Reading a nanobody interface against a bacterial ribonuclease domain

The target, a ribonuclease domain-containing protein from the Terrabacteria group: MPIDEERALLDSLKHVDDGTIPNGNLSRRWAIPFRNRYGDLPSGSYREYRVAPPLGITNAGPRRIVKNIDTGEVYYTWTHYEDAGEPAFVRIR

The starting binder, a 123-residue nanobody (VHH): QVQLQESGGGLVQAGGSLRLSCTTSGLTSNVDLLSWFRQAPGEEREFVGAIFLRSGITDYADSVKGRFTISRDNAKNTFYLQMNSLKTEDTAVYYCAAGSLLHLLPPRGFAYWGQGTQVTVSS

Structure prediction before any mutation:
């Protein structure tokens, strides 16, 4: 992962930890429920948070943090949850 | 093949210190983070901390923040967990793990795990 993309992930994670909301497009649909509709993650209550896209992308992009608010487990994804045949989530906590 | 091996576990009194080592081999350029987890008997495996390899930024569980420190020695292919001010609730088997953030590799979560090393903190 490029260092600027890693730093974007960690910047969003800091907002998640601090209970703060980032400015701009990242604040839109911040801390919203994630339904886990396809069962890709273990059962639980999840919140979804935006991560800044790579340089050259003008929209919010596909990158998300997904946190289990019951356990504190944290997942990262970059694929918009579209690929039901492939794992879409990587655990980071 | 990525291989991870923990060492340095043992018996230590509360308030004491211990350093765990995780020797790595076969790390590929697609490994993005190295992590420590722990598991007490009858409990789920719990996140302890991680180091993000590109930035060198470390991340810790709240329960260990300020007491535990992760560091690396790239020349030795080893990363460490320095544990200070140990408490009886830190008693567990400690695992190192390696993961990728950009690859859809099975299994879900961290793809590579060590065998674990026991840490026992006595009062």

The site combines the target's N-terminal end (M1, P2 and a helical stretch from I3 to D17) with Y76, W78 and the C-terminal tail from A88 to R93. The binder meets the helix mainly through CDR2, reaches M1 from CDR1 and CDR3, and lays CDR3 against Y76, W78, A88 and V90. Numbering runs sequentially along each chain, with no antibody scheme applied.

Every structure and outcome here reflects how a predictive model sees the interface, and none is a laboratory measurement. Each trial makes one change to the working design, meaning the best so far, and is compared with it.

The first trial, F52→E in CDR2, is predicted to bind much more weakly. The original ring lies against the target's E6 and L10, whereas the glutamate variant has no reliable placement on the target. A likely reason is that it removes a nonpolar surface from L10 and brings a negative charge up to E6. F52 stays.

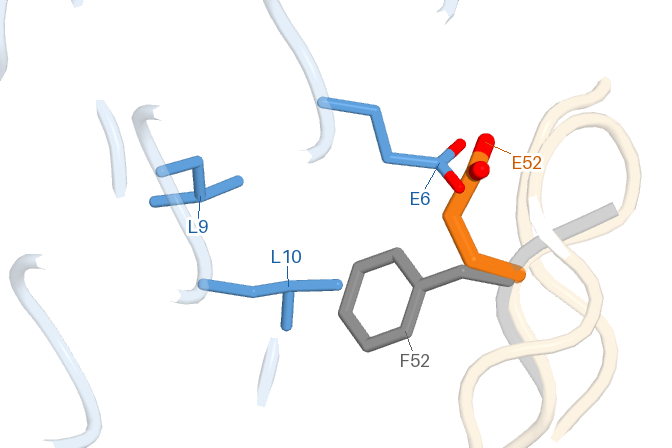
F52→E laid onto the earlier design's pose near target E6, L9 and L10, with the old side chain gray, the new one orange and target residues blue. The close-ups each come from a single predicted structure, whose polar contacts are dashed; a bond that most other predictions lack is treated as absent in the text.

With L102→R in CDR3, the prediction is tighter binding. Leucine only packs against the target's M1. Arginine keeps that contact, forms a salt bridge with target E5 and adds a backbone hydrogen bond with W78. Elsewhere, binder R54 gains a backbone hydrogen bond to E6, and binder L101 reaches L9. Arginine probably suits this spot because its long aliphatic stem can stand in for leucine while its charged tip reaches the acidic helix. R102 joins the working design.

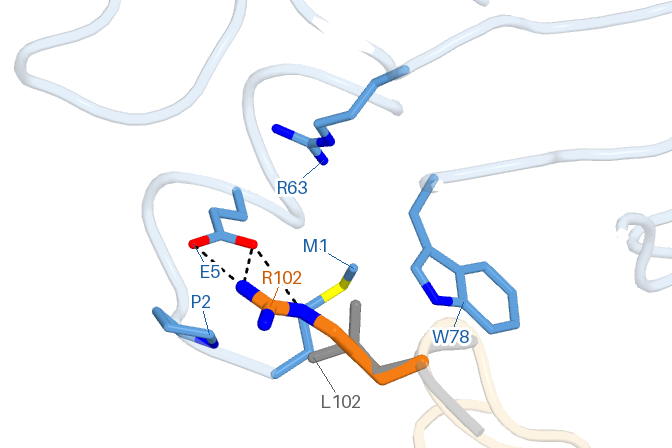
L102→R with target M1, P2, E5 and W78.

Next comes L53→W in CDR2, which is predicted to bind more weakly. Both side chains only graze the target's E6, so the large indole finds no new partner. Meanwhile the neighbouring binder residue, R54, stops packing against I3 and E6. This suggests that position 53 matters indirectly, through how the loop sits. The leucine is kept.

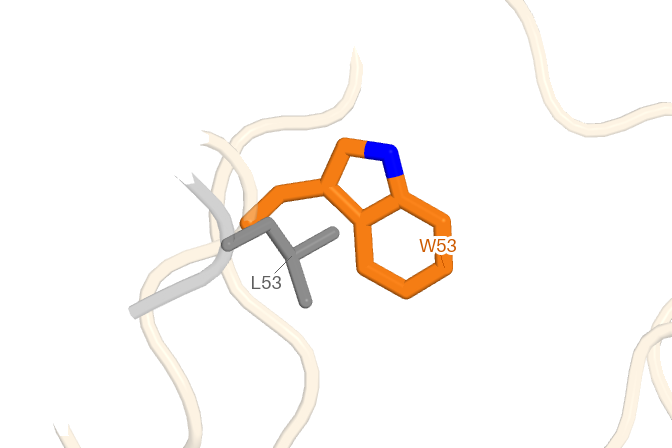
L53→W, with no target residue close enough to be drawn.

For D59→G, also in CDR2, much weaker binding is predicted. The aspartate has mixed surroundings: it forms a salt bridge with the target's R93 but lies near the like-charged D17. Glycine removes both interactions and makes only glancing contact with I92 and R93. The pose shifts, and although some packing appears (binder D32 on M1, F47 on R91, F52 on L9), binder R54 and S55 lose their backbone hydrogen bonds to E6 and L101 leaves L9. The salt bridge seems to be worth more than the repulsion costs, and D59 remains.

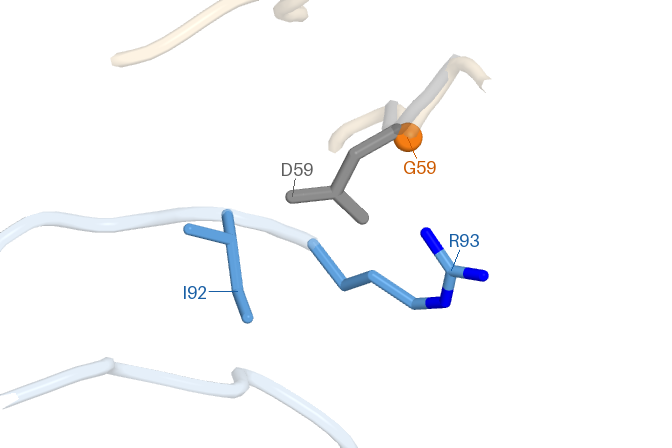
D59→G near target I92 and R93, with the old binder laid onto the new pose.

F110→Y in CDR3 leaves predicted binding about the same. Phenylalanine brushes the target's R91, and tyrosine, with its added hydroxyl, hydrogen bonds to the backbone of I92. Binder L101 also trades contact with L9 for contact with V90. A new hydrogen bond need not be a net gain, since a polar group gives up water to make it. The change is not carried forward.

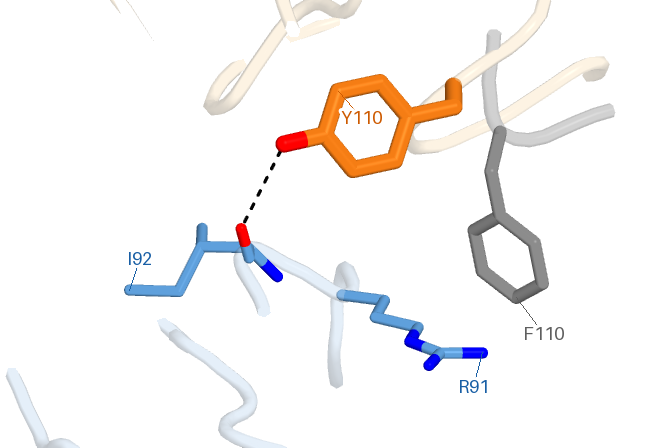
F110→Y with target R91 and I92.

The variant carrying S55→K in CDR2 is predicted to bind far more weakly. Serine hydrogen bonds to the target's E6 through both its backbone and its side chain, and with lysine the model cannot settle on a pose. A positive charge near a glutamate sounds attractive, but this spot probably needs a short hydroxyl-bearing residue that fits close against the helix. Lysine is much longer, and the target's R7 is also nearby. Serine stays in the working design.

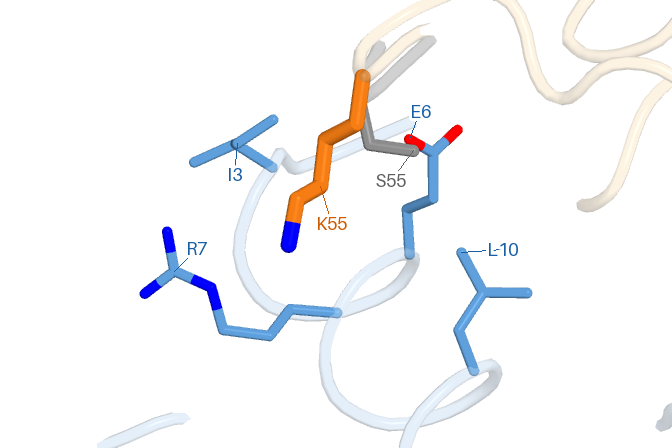
S55→K with target I3, E6, R7 and L10.

D59→I is also predicted to bind much more weakly. The salt bridge to the target's R93 is no longer possible, and no dependable complex emerges. Isoleucine offers bulk where glycine offered none, yet both fare badly, which points to the missing carboxylate as the common cause. Aspartate is retained.

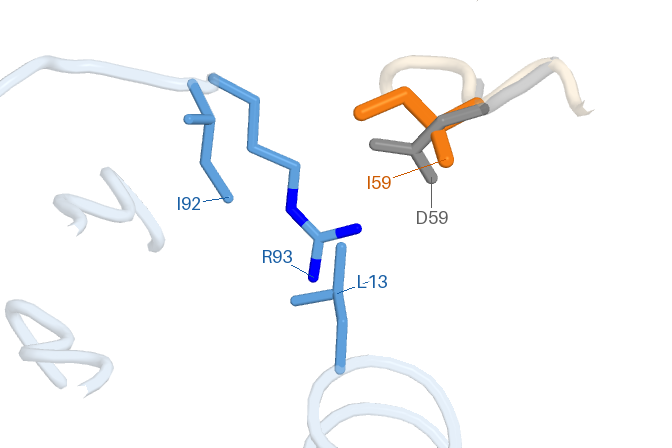
D59→I with target L13, I92 and R93.

Predicted binding is essentially unchanged by S100→I in CDR3. Serine and isoleucine each sit at the very edge of contact with the target's V90. Next door, binder L101 picks up V90 and I92 and lets go of L9. The extra hydrophobic bulk appears to rearrange nearby packing without improving it, so the working design keeps S100.

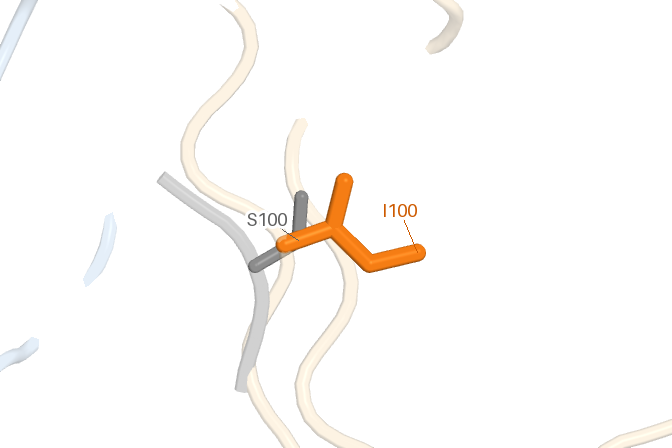
S100→I, with no target residue within drawing distance.

R108→F, further along CDR3, makes no real difference to predicted binding. The arginine only skims the target's E86, and the phenylalanine has no consistent target contact. Exchanging a charge for an aromatic ring to so little effect suggests that this position is peripheral. R108 is left alone.

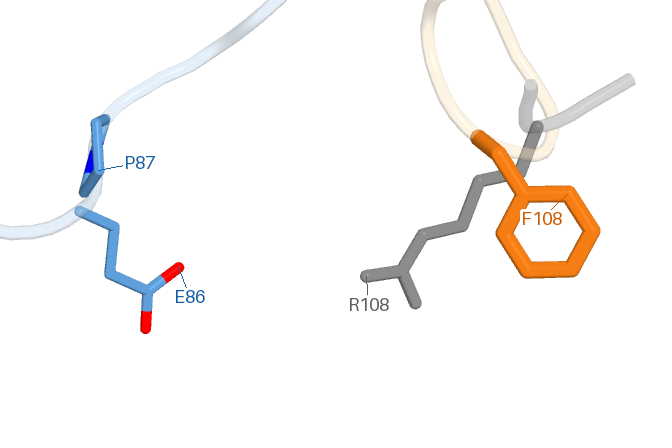
R108→F with target E86 and P87.

With S55→T, the nanobody is predicted to bind more tightly. Threonine preserves serine's backbone and side-chain hydrogen bonds to the target's E6 and also packs against I3 and E6. Binder D32 gains packing on M1, while L101 loses L9. Set beside the lysine result, this suggests that the position rewards keeping the short hydroxyl and has room for a methyl group alongside it. The working design now carries R102 and T55.

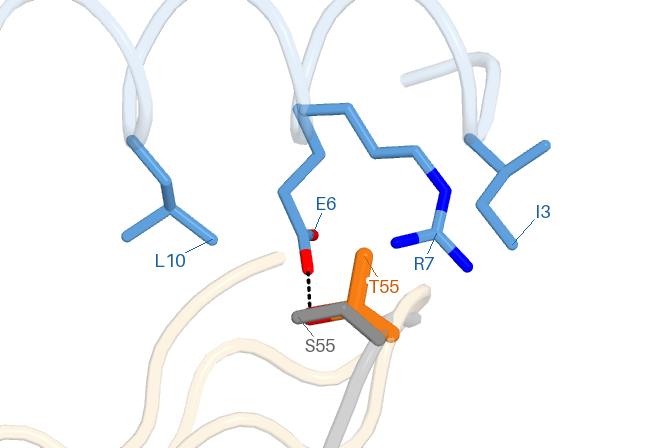
S55→T with target I3, E6, R7 and L10.

Tighter binding is predicted for P106→G in CDR3. Neither residue has a steady contact with the target, so the contacts do not explain the gain. Proline restricts the backbone and glycine frees it, which might let the loop settle more comfortably, but that is only a guess. G106 is carried forward with R102 and T55.

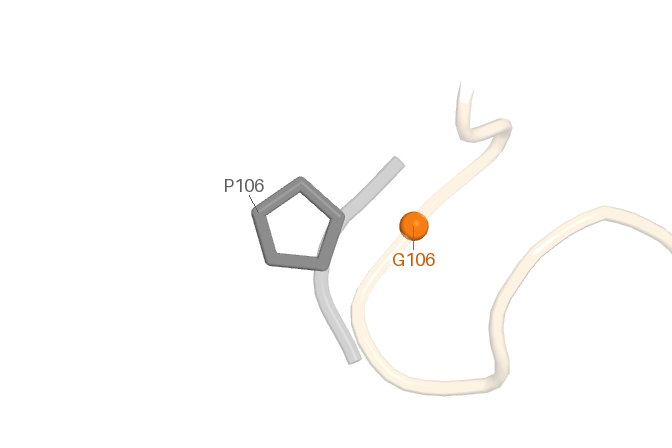
P106→G with the old binder laid onto the new pose and no target residue close enough to be drawn.

L53→V gives a design that is predicted to bind more weakly. Valine, like leucine, hardly meets the target's E6, and the only contact gained is between binder F110 and target P87, which does not account for the drop. Since a larger and a smaller side chain both do worse, leucine may help shape CDR2. It stays.

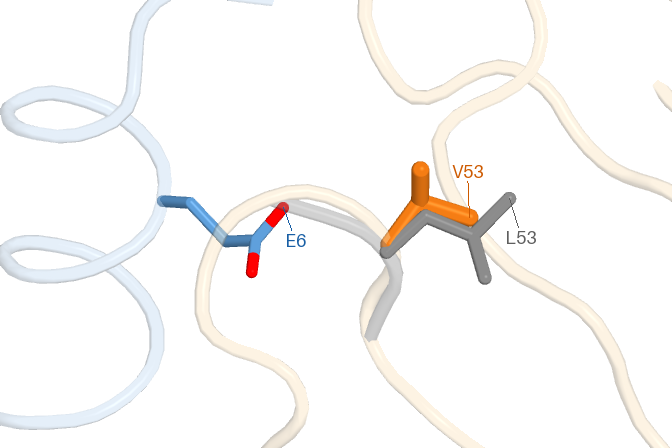
L53→V with target E6.

The prediction for F52→R is much weaker binding. In place of a ring resting on the target's E6 and L10, there is no trustworthy pose. Arginine could in principle pair with E6, yet it fares badly just as glutamate does. With both charges disfavored, the better inference is that this position needs nonpolar packing against the helix. F52 is kept.

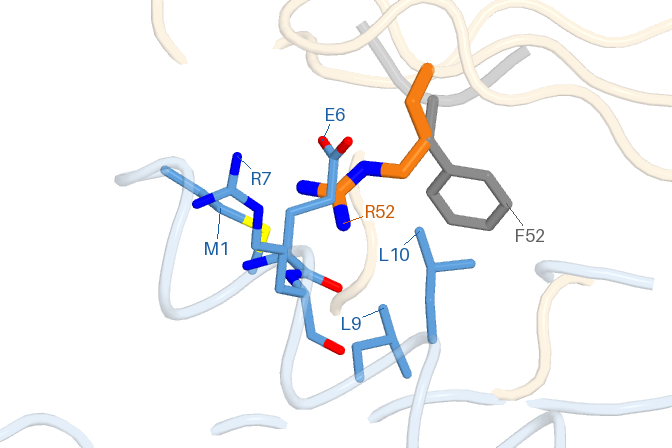
F52→R laid onto the earlier design's pose, with target E6, R7, L9 and L10.

L33→P in CDR1 is predicted to bind far more weakly. Leucine has only marginal contact with the target's I92, yet the proline variant cannot be placed with any confidence. So slight a contact hardly explains the loss. Proline lacks a backbone NH and may distort the end of CDR1, right beside binder D32, which holds the target's M1. The change is dropped.

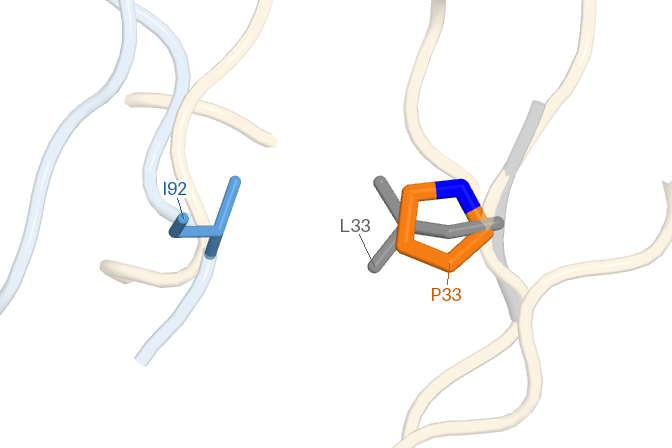
L33→P laid onto the earlier design's pose, with target I92.

With L101→Y in CDR3, the design is predicted to bind much more weakly. Leucine nestles among the target's M1, Y76 and V90, and the tyrosine variant yields no convincing arrangement of the two chains. That largely hydrophobic patch probably fits leucine closely and cannot take a longer, rigid ring with a polar tip. L101 stays.

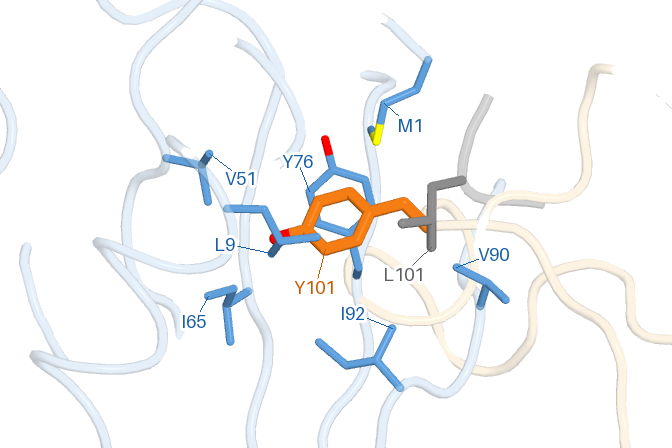
L101→Y laid onto the earlier design's pose, with target M1, L9, Y76, V90 and I92.

S100→F is predicted to bind more weakly. Serine lightly touches the target's W78 and V90, and phenylalanine only skirts V90. Binder P107 gains contact with L41, but binder F110 comes off W78 and A88, and framework residue F37 comes off R91. Isoleucine was tolerated here in an earlier working design, so the ring may be too bulky, unsettling its neighbours while adding no packing of its own. Serine is retained.

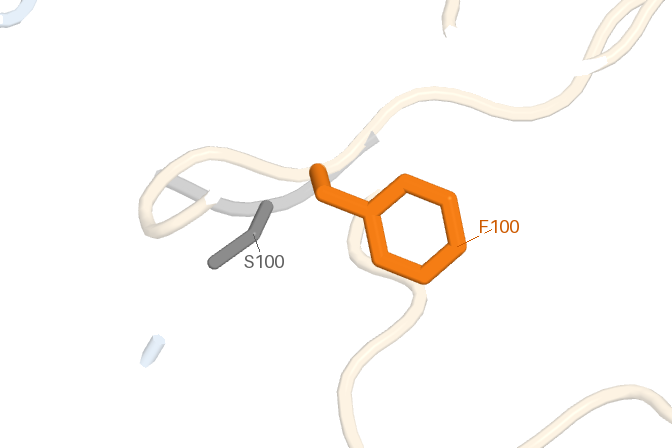
S100→F, with no target residue near enough to be drawn.

The best design overall is S55→T/L102→R/P106→G. It is predicted to bind much more tightly than the start, and its interface is modelled with confidence.

Its sequence: QVQLQESGGGLVQAGGSLRLSCTTSGLTSNVDLLSWFRQAPGEEREFVGAIFLRTGITDYADSVKGRFTISRDNAKNTFYLQMNSLKTEDTAVYYCAAGSLRHLLGPRGFAYWGQGTQVTVSS

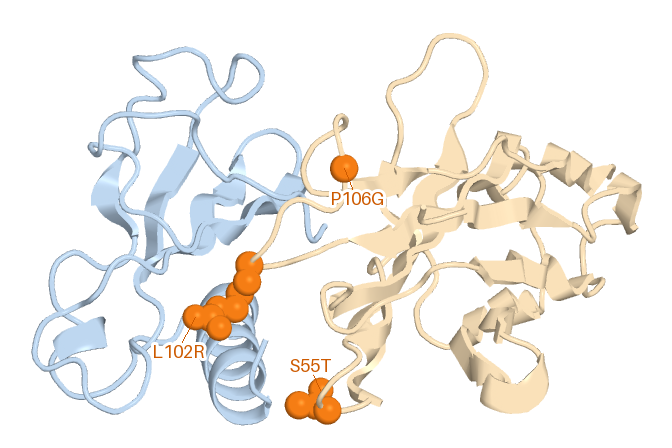
The whole final complex, with the target pale blue, the binder pale orange and the side chains changed by S55→T/L102→R/P106→G as orange spheres.

Along the target's helix, the predictions favor a nonpolar ring at binder position 52, against E6 and L10, and a short hydroxyl-bearing side chain at 55, with threonine ahead of serine. Binder R54 and I57 complete that face. Around the target's M1, they favor leucine at 101, which also meets Y76 and V90, and arginine at 102 to pair with E5, while binder D32 hydrogen bonds to the M1 backbone. At the target's tail, they favor aspartate at 59 opposite R93, despite the nearby D17. The binder's aromatics also cover that end, with F37 on R91 and R93, F47 on R93, and F110 on W78, A88 and V90, and binder R45 adds a backbone hydrogen bond to R91. Among positions with little or no direct contact, leucine is preferred at 53 and glycine at 106.

The predictions argue against either charge at 52, lysine at 55, losing the acid at 59, proline at 33, and large rings at 53, 100 or 101. Overall they favor changes that keep an existing contact and add a complementary one, with side chains sized to the space available.